Designing a minibinder for a bacterial NIPSNAP domain-containing protein

The starting design is a 92-residue minibinder that sets its second and fourth helices, along with one loop, against a bacterial NIPSNAP domain-containing protein. Every structure and outcome here comes from computational prediction, and none is measured in an experiment.

The target, possibly one domain of the full protein: MISQLRIYTINKGQMGSWLKVFNEDLRPQLAEHGITVDGTWVDTENERFIWVRSFEDQADLEKKESAFYGSDKWLAGVDHVRGHLARRDITVINPVQA

The starting design: GKEGRERKFQAILERAKASDQMDDWITAIHLIKKVAASEREAVEFAVEFLQKLRDDVGVSERDLGSLLRQFRIVFGLSDESVRDIARRVLGQ

A model of the two together, with the target as the first chain:
Amino acid sequence: MISQLRIYTINKGQMGSWLKVFNEDLRPQLAEHGITVDGTWVDTENERFIWVRSFEDQADLEKKESAFYGSDKWLAGVDHVRGHLARRDITVINPVQA
Amino acid sequence: GKEGRERKFQAILERAKASDQMDDWITAIHLIKKVAASEREAVEFAVEFLQKLRDDVGVSERDLGSLLRQFRIVFGLSDESVRDIARRVLGQ
Repeated sequence: MISQLRIYTINKGQMGSWLKVFNEDLRPQLAEHGITVDGTWVDTENERFIWVRSFEDQADLEKKESAFYGSDKWLAGVDHVRGHLARRDITVINPVQA
Repeated sequence: GKEGRERKFQAILERAKASDQMDDWITAIHLIKKVAASEREAVEFAVEFLQKLRDDVGVSERDLGSLLRQFRIVFGLSDESVRDIARRVLGQ
């Protein structure tokens, strides 16, 4: 299993609109492509949206991202999605085994 | 026409170069698919796209490899075409 830690700095005043876009548009699209959302958070300052998504392995990631980013829904909506985001910081992460 | 497709490709490339994010580069690959008229043209667009990201953005060799795999998936490129791109971009 590999995961992406995604930290988005949201444009000032747009967190409410962002959460609506994420929950109503993006989350269903992610589910349609079999992309697991492990969690979603907002920081204490209400400035950053933090979320984790996961894949079985690198091949699964590449297949699902290719399908997602090539989908008609993504291509039609990407400018609106990105219009909320001042910055994206994405780190590939792996589980720590005990 | 060929000149029109080249202009569309260059516009896609310039927007991709303005980003430092993998998902924007993958999105650009799908846009390039809508422009390319043949596998030969797709190979030439892929080589230029990856070379410019390497040279102008500083995209890592690891990420360039990932993007090459995306070109393969998106365009259904032959093994020969993938090896040609890898040789011209990554020295493989």

On the binder's second helix, Asp23 and Asp24 form salt bridges with a cluster of target arginines, Arg6, Arg82 and Arg88. Further along, Ile26 and His30 lie against target Tyr69, and Thr27 hydrogen-bonds to target Trp74. The fourth helix brings Arg69, Gln70 and Ile73 to the area around target Glu62 and Ser66, while Gln21 in the loop meets target Arg88. This design is the first running best, and all swaps are made in the binder.

Arg69, on the fourth helix, rests against target Glu62 and forms a salt bridge with it. Is predicted binding up, down or flat after Arg69 to Glu? Down. Glu69 makes no lasting contact with the target, and the likely cost is the lost pairing of opposite charges.

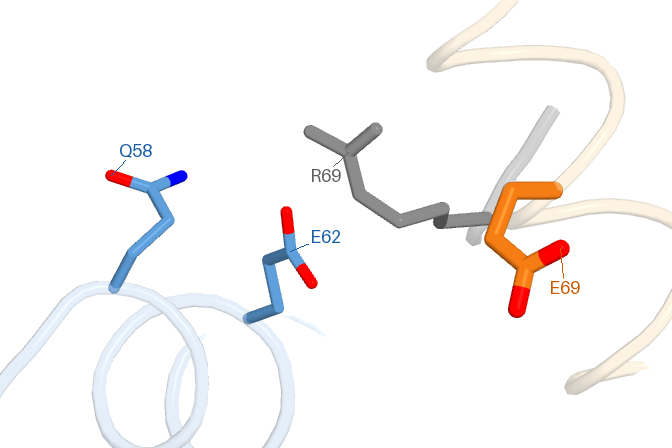
Arg69 to Glu beside target Gln58 and Glu62, with the old side chain gray, the new one orange and target residues blue. Dashes in these pictures mark polar contacts in a single prediction; only those that persist from model to model count as bonds in the text.

Leu31, on the second helix, only grazes target Leu75. How would you describe the impact of Leu31 to Val on predicted binding? Negligible, most likely. The smaller valine grazes the same residue, suggesting that little depends on this contact. Leu31 stays.

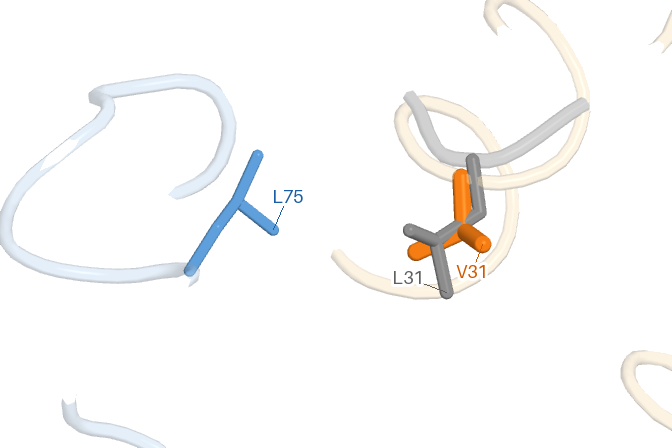
Leu31 to Val beside target Leu75.

Which direction does modelled binding move when Arg69, the partner of target Glu62, is swapped to Met? Downward. Met69 finds no stable contact. Methionine is long and flexible but uncharged, so length alone seems unable to replace the arginine.

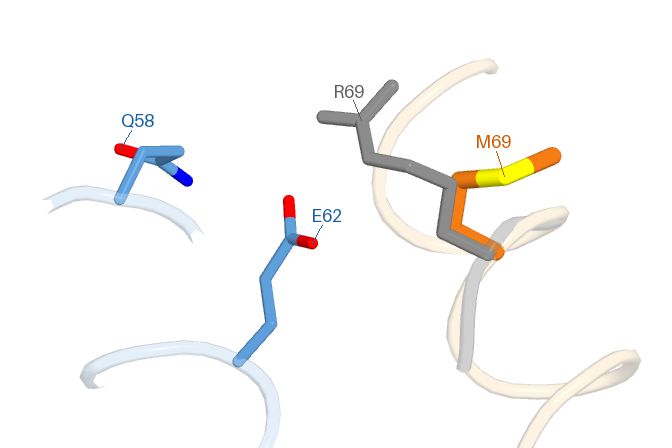
Arg69 to Met beside target Gln58 and Glu62.

Asp23, on the second helix, pairs with target Arg6 and Arg88 and touches target Tyr69. How does the Asp23 to Leu mutant bind compared with the running best? It is predicted to bind far more weakly. The binder cannot be placed with confidence, so its new contacts are unknown. Leucine is similar in size to aspartate, but presumably leaves the arginines short of a negative partner.

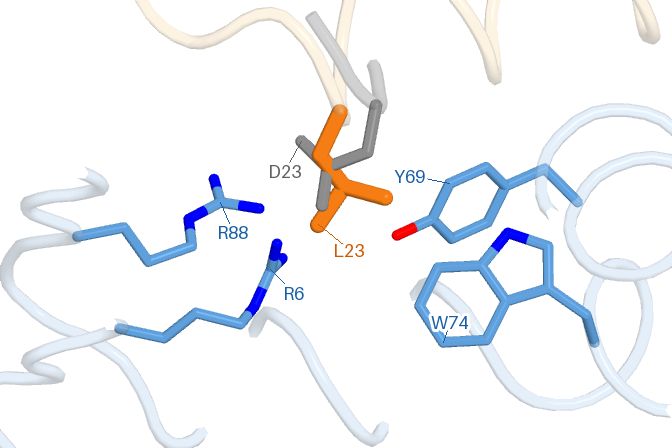
Asp23 to Leu among target Arg6, Tyr69, Trp74 and Arg88.

Arg69 to Ala trims the side chain that reaches target Glu62 to a methyl group. Is computed binding up, down or flat? Down. Ala69 has no steady hold on the target. Acidic, long nonpolar and small replacements all lose ground, which points to the missing salt bridge as their shared problem.

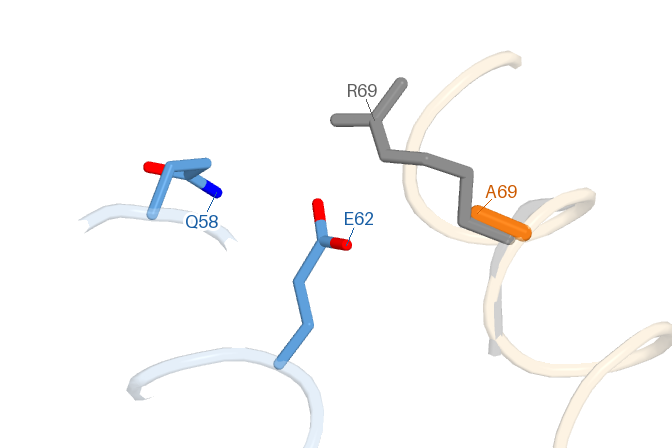
Arg69 to Ala beside target Gln58 and Glu62.

Asp84, on the fifth helix, has no regular contact with the target. What impact is Asp84 to Glu expected to have on binding? Probably next to none. Glu84 keeps the charge and also stays clear of the target. Elsewhere, binder Arg69 loses its close packing against target Glu62 at no evident cost. The swap is not kept.

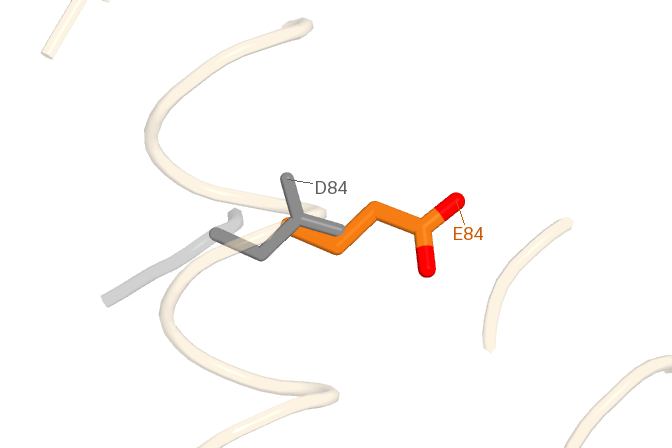
Asp84 to Glu, with no target residue near enough to draw.

Ile26, on the second helix, lies against target Tyr69. Which way does predicted binding move with Ile26 to Arg? Sharply downward. No reliable arrangement of the complex emerges. A long, charged side chain is plausibly a poor substitute for compact nonpolar packing against the tyrosine.

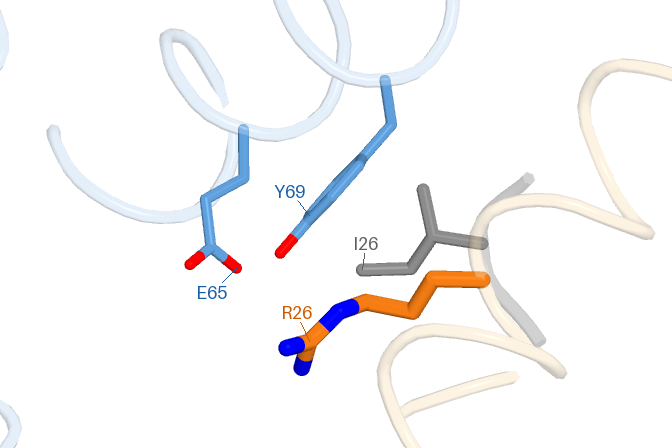
Ile26 to Arg beside target Glu65 and Tyr69.

Ile26 to Asp puts the opposite charge at that same contact with target Tyr69. How does this mutant compare with the running best? Its modelled binding is far weaker, and its placement is again uncertain. Since both charges do badly, the position probably needs a hydrophobic side chain.

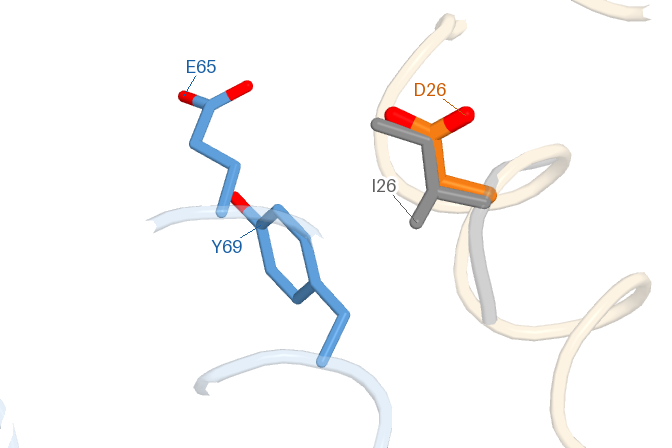
Ile26 to Asp beside target Glu65 and Tyr69.

Lys34, on the second helix, brushes target Leu75. Gln70, on the fourth, hydrogen-bonds to the backbone of target Glu62 and to target Ser66, against which it also rests. Is predicted binding up, down or flat with Lys34 to Val and Gln70 to His together? Down. Val34 loses touch with the target. His70 lies against both Glu62 and Ser66 and keeps the bond to the serine, but loses the backbone bond. That loss may matter, though neither swap is tested alone and either could be responsible.

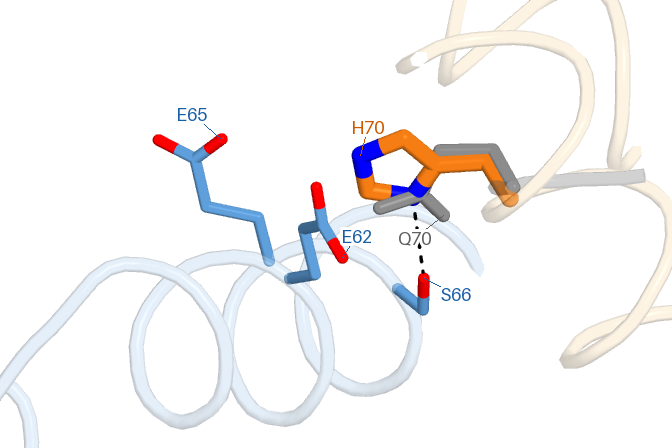
Gln70 to His beside target Glu62, Glu65 and Ser66.

Ile73, on the fourth helix, sits against target Glu62. How would you describe the impact of Ile73 to Met on computed binding? Positive, most likely. Met73 settles against target Lys63, while binder Arg69 loses its packing against Glu62. The unbranched, flexible methionine may be better able to reach the hydrocarbon stretch of the lysine. This mutant becomes the running best.

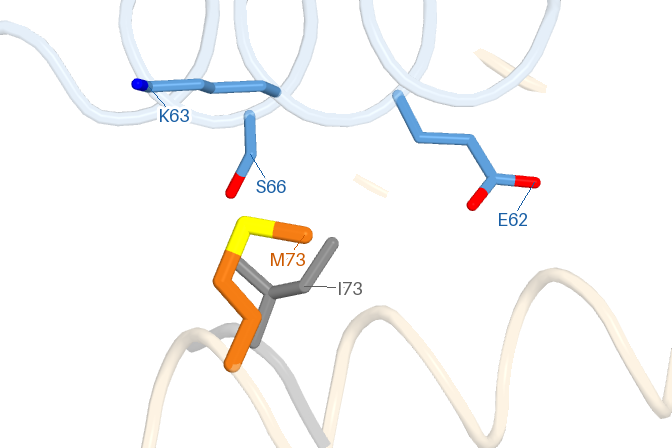
Ile73 to Met beside target Glu62, Lys63 and Ser66.

Neither Trp25 on the second helix nor Phe71 on the fourth keeps contact with the target. Which direction does predicted binding take with Trp25 to Tyr plus Phe71 to Trp? Upward. Neither new ring engages the target, so the contacts do not explain the gain. The pair might adjust how the binder's own helices fit together, but neither swap can be credited separately. Both join Met73 in the running best.

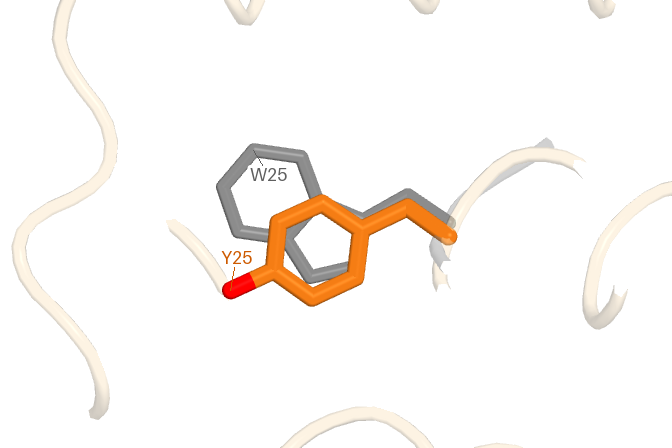
Trp25 to Tyr, with no target residue near enough to draw.

In the running best, Met73 now lies against both target Glu62 and Lys63. How does the Met73 to Glu mutant bind by comparison? Far more weakly, according to the prediction. Glu73 holds no contact, even with the lysine nearby. It probably gives up nonpolar packing while also being repelled by Glu62.

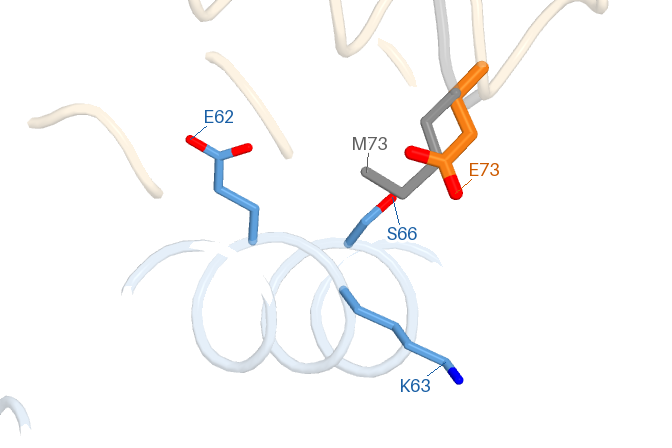
Met73 to Glu beside target Glu62, Lys63 and Ser66.

Met73 to Gln offers the same target pair, Glu62 and Lys63, a neutral polar side chain. Is modelled binding up, down or flat? Down. Gln73 only skims target Ser66. The drop is smaller than with glutamate, consistent with a cost for losing hydrophobic packing and a further cost for negative charge. Met73 stays.

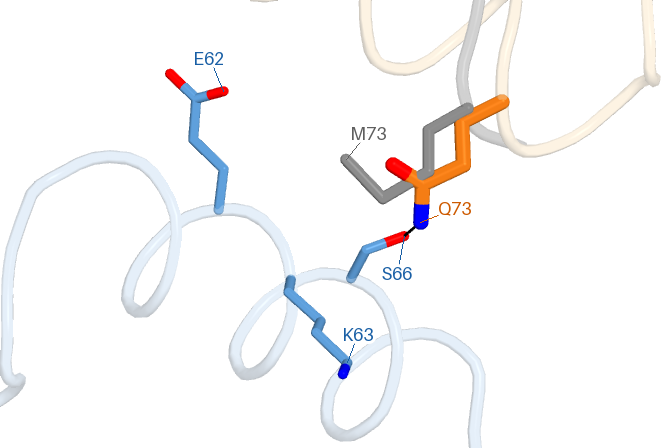
Met73 to Gln beside target Glu62, Lys63 and Ser66.

Gln21, in the loop, hydrogen-bonds to the backbone of target Arg88 and leans on that residue and target Ile90. What is the expected impact of Gln21 to Met on binding? Negligible, most likely. Met21 keeps both packing contacts without the hydrogen bond, and binder Asp23 loses a salt bridge it has in the running best with target Arg82. Packing may be enough at this loop position. The swap is not carried forward.

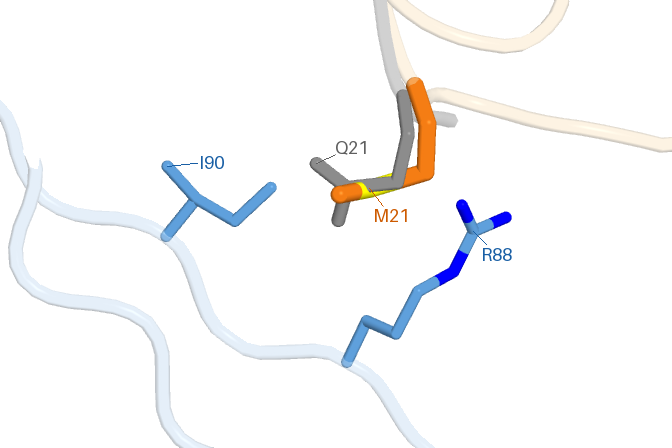
Gln21 to Met beside target Arg88 and Ile90.

Thr27, on the second helix, hydrogen-bonds to target Trp74. Which way does computed binding move with Thr27 to Glu? Upward. Glu27 keeps that bond, lies against target Tyr69 and Leu75, and adds a salt bridge to target Arg82. Its extra length and negative charge appear to suit a spot where hydrophobic residues border an arginine. These gains seem to outweigh the changes nearby: binder Asp23 loses its bridges to Arg82 and Arg88 and comes close to the like charge of target Glu65, and binder His30 comes off Tyr69. Glu27 enters the running best.

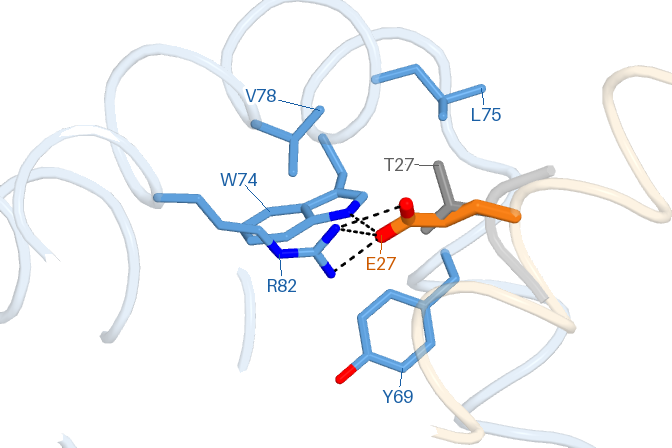
Thr27 to Glu among target Tyr69, Trp74, Leu75, Val78 and Arg82.

Gln70 still hydrogen-bonds to target Ser66 and the backbone of target Glu62. How does the Gln70 to Glu mutant bind compared with the running best? It is predicted to bind about as well. Glu70 keeps its bond and packing with the serine but, lacking an amide to donate a hydrogen bond, loses the backbone link. The binder's own Ser66 also loses a bond to target Glu62. Those bonds appear dispensable in this setting, but with nothing gained, Gln70 stays.

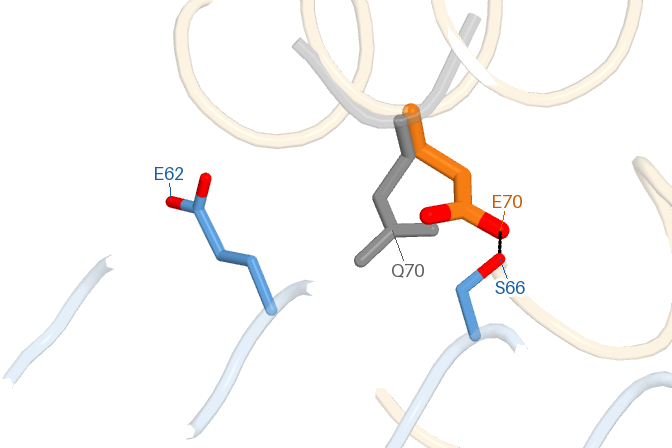
Gln70 to Glu beside target Glu62 and Ser66.

Val74, on the fourth helix, makes glancing contact with target Ser66. Is predicted binding up, down or flat after Val74 to Tyr? Down. Tyr74 hydrogen-bonds to the backbone of target Lys63 and presses against target Ser66 and Ala67, and binder Asp23 regains its bridge to target Arg88. However, binder Gln70 trades its hydrogen bonds for packing against target Glu62, and binder Met73 loses contact with target Ser66. The bulky ring may make its contacts by displacing its neighbours. Val74 stays.

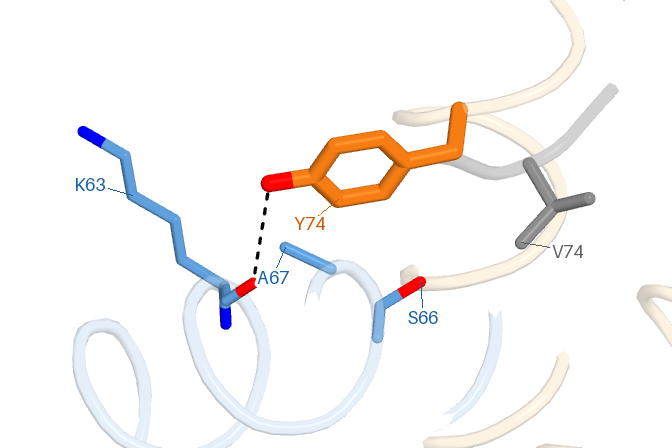
Val74 to Tyr beside target Lys63, Ser66 and Ala67.

The best design overall carries Trp25 to Tyr, Thr27 to Glu, Phe71 to Trp and Ile73 to Met. Its predicted binding is far better than that of the starting design, and its interface is modelled with confidence.

Its sequence: GKEGRERKFQAILERAKASDQMDDYIEAIHLIKKVAASEREAVEFAVEFLQKLRDDVGVSERDLGSLLRQWRMVFGLSDESVRDIARRVLGQ

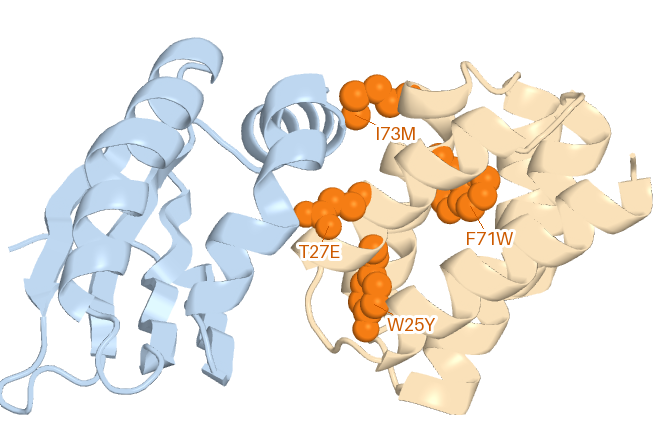
The whole final complex, with the target pale blue, the binder pale orange and the side chains that differ from the start as orange spheres.

Against this target, the predictions favor acidic side chains facing the arginine cluster: binder Asp23 pairs with target Arg6, Asp24 with target Arg82 and Arg88, and Glu27 with Arg82 while also bonding to target Trp74. Beside them, they favor a hydrophobic residue such as Ile26 against target Tyr69. On the fourth helix, they favor the positive Arg69 opposite target Glu62 and the flexible, nonpolar Met73 across target Glu62, Lys63 and Ser66. Tyr25 and Trp71 are favored as a pair, without steady target contacts of their own.

Binder position 70 accepts Gln or Glu as a hydrogen-bond partner for target Ser66, and position 21 accepts Gln or Met. In the final model, binder His30 also bonds to that serine and binder Arg15 pairs with target Asp79, though these two, like Asp24, are never varied. The predictions weigh against leucine at 23, charge at 26, giving up the arginine at 69, polar or acidic side chains at 73, and a large ring at 74, even one that adds contacts.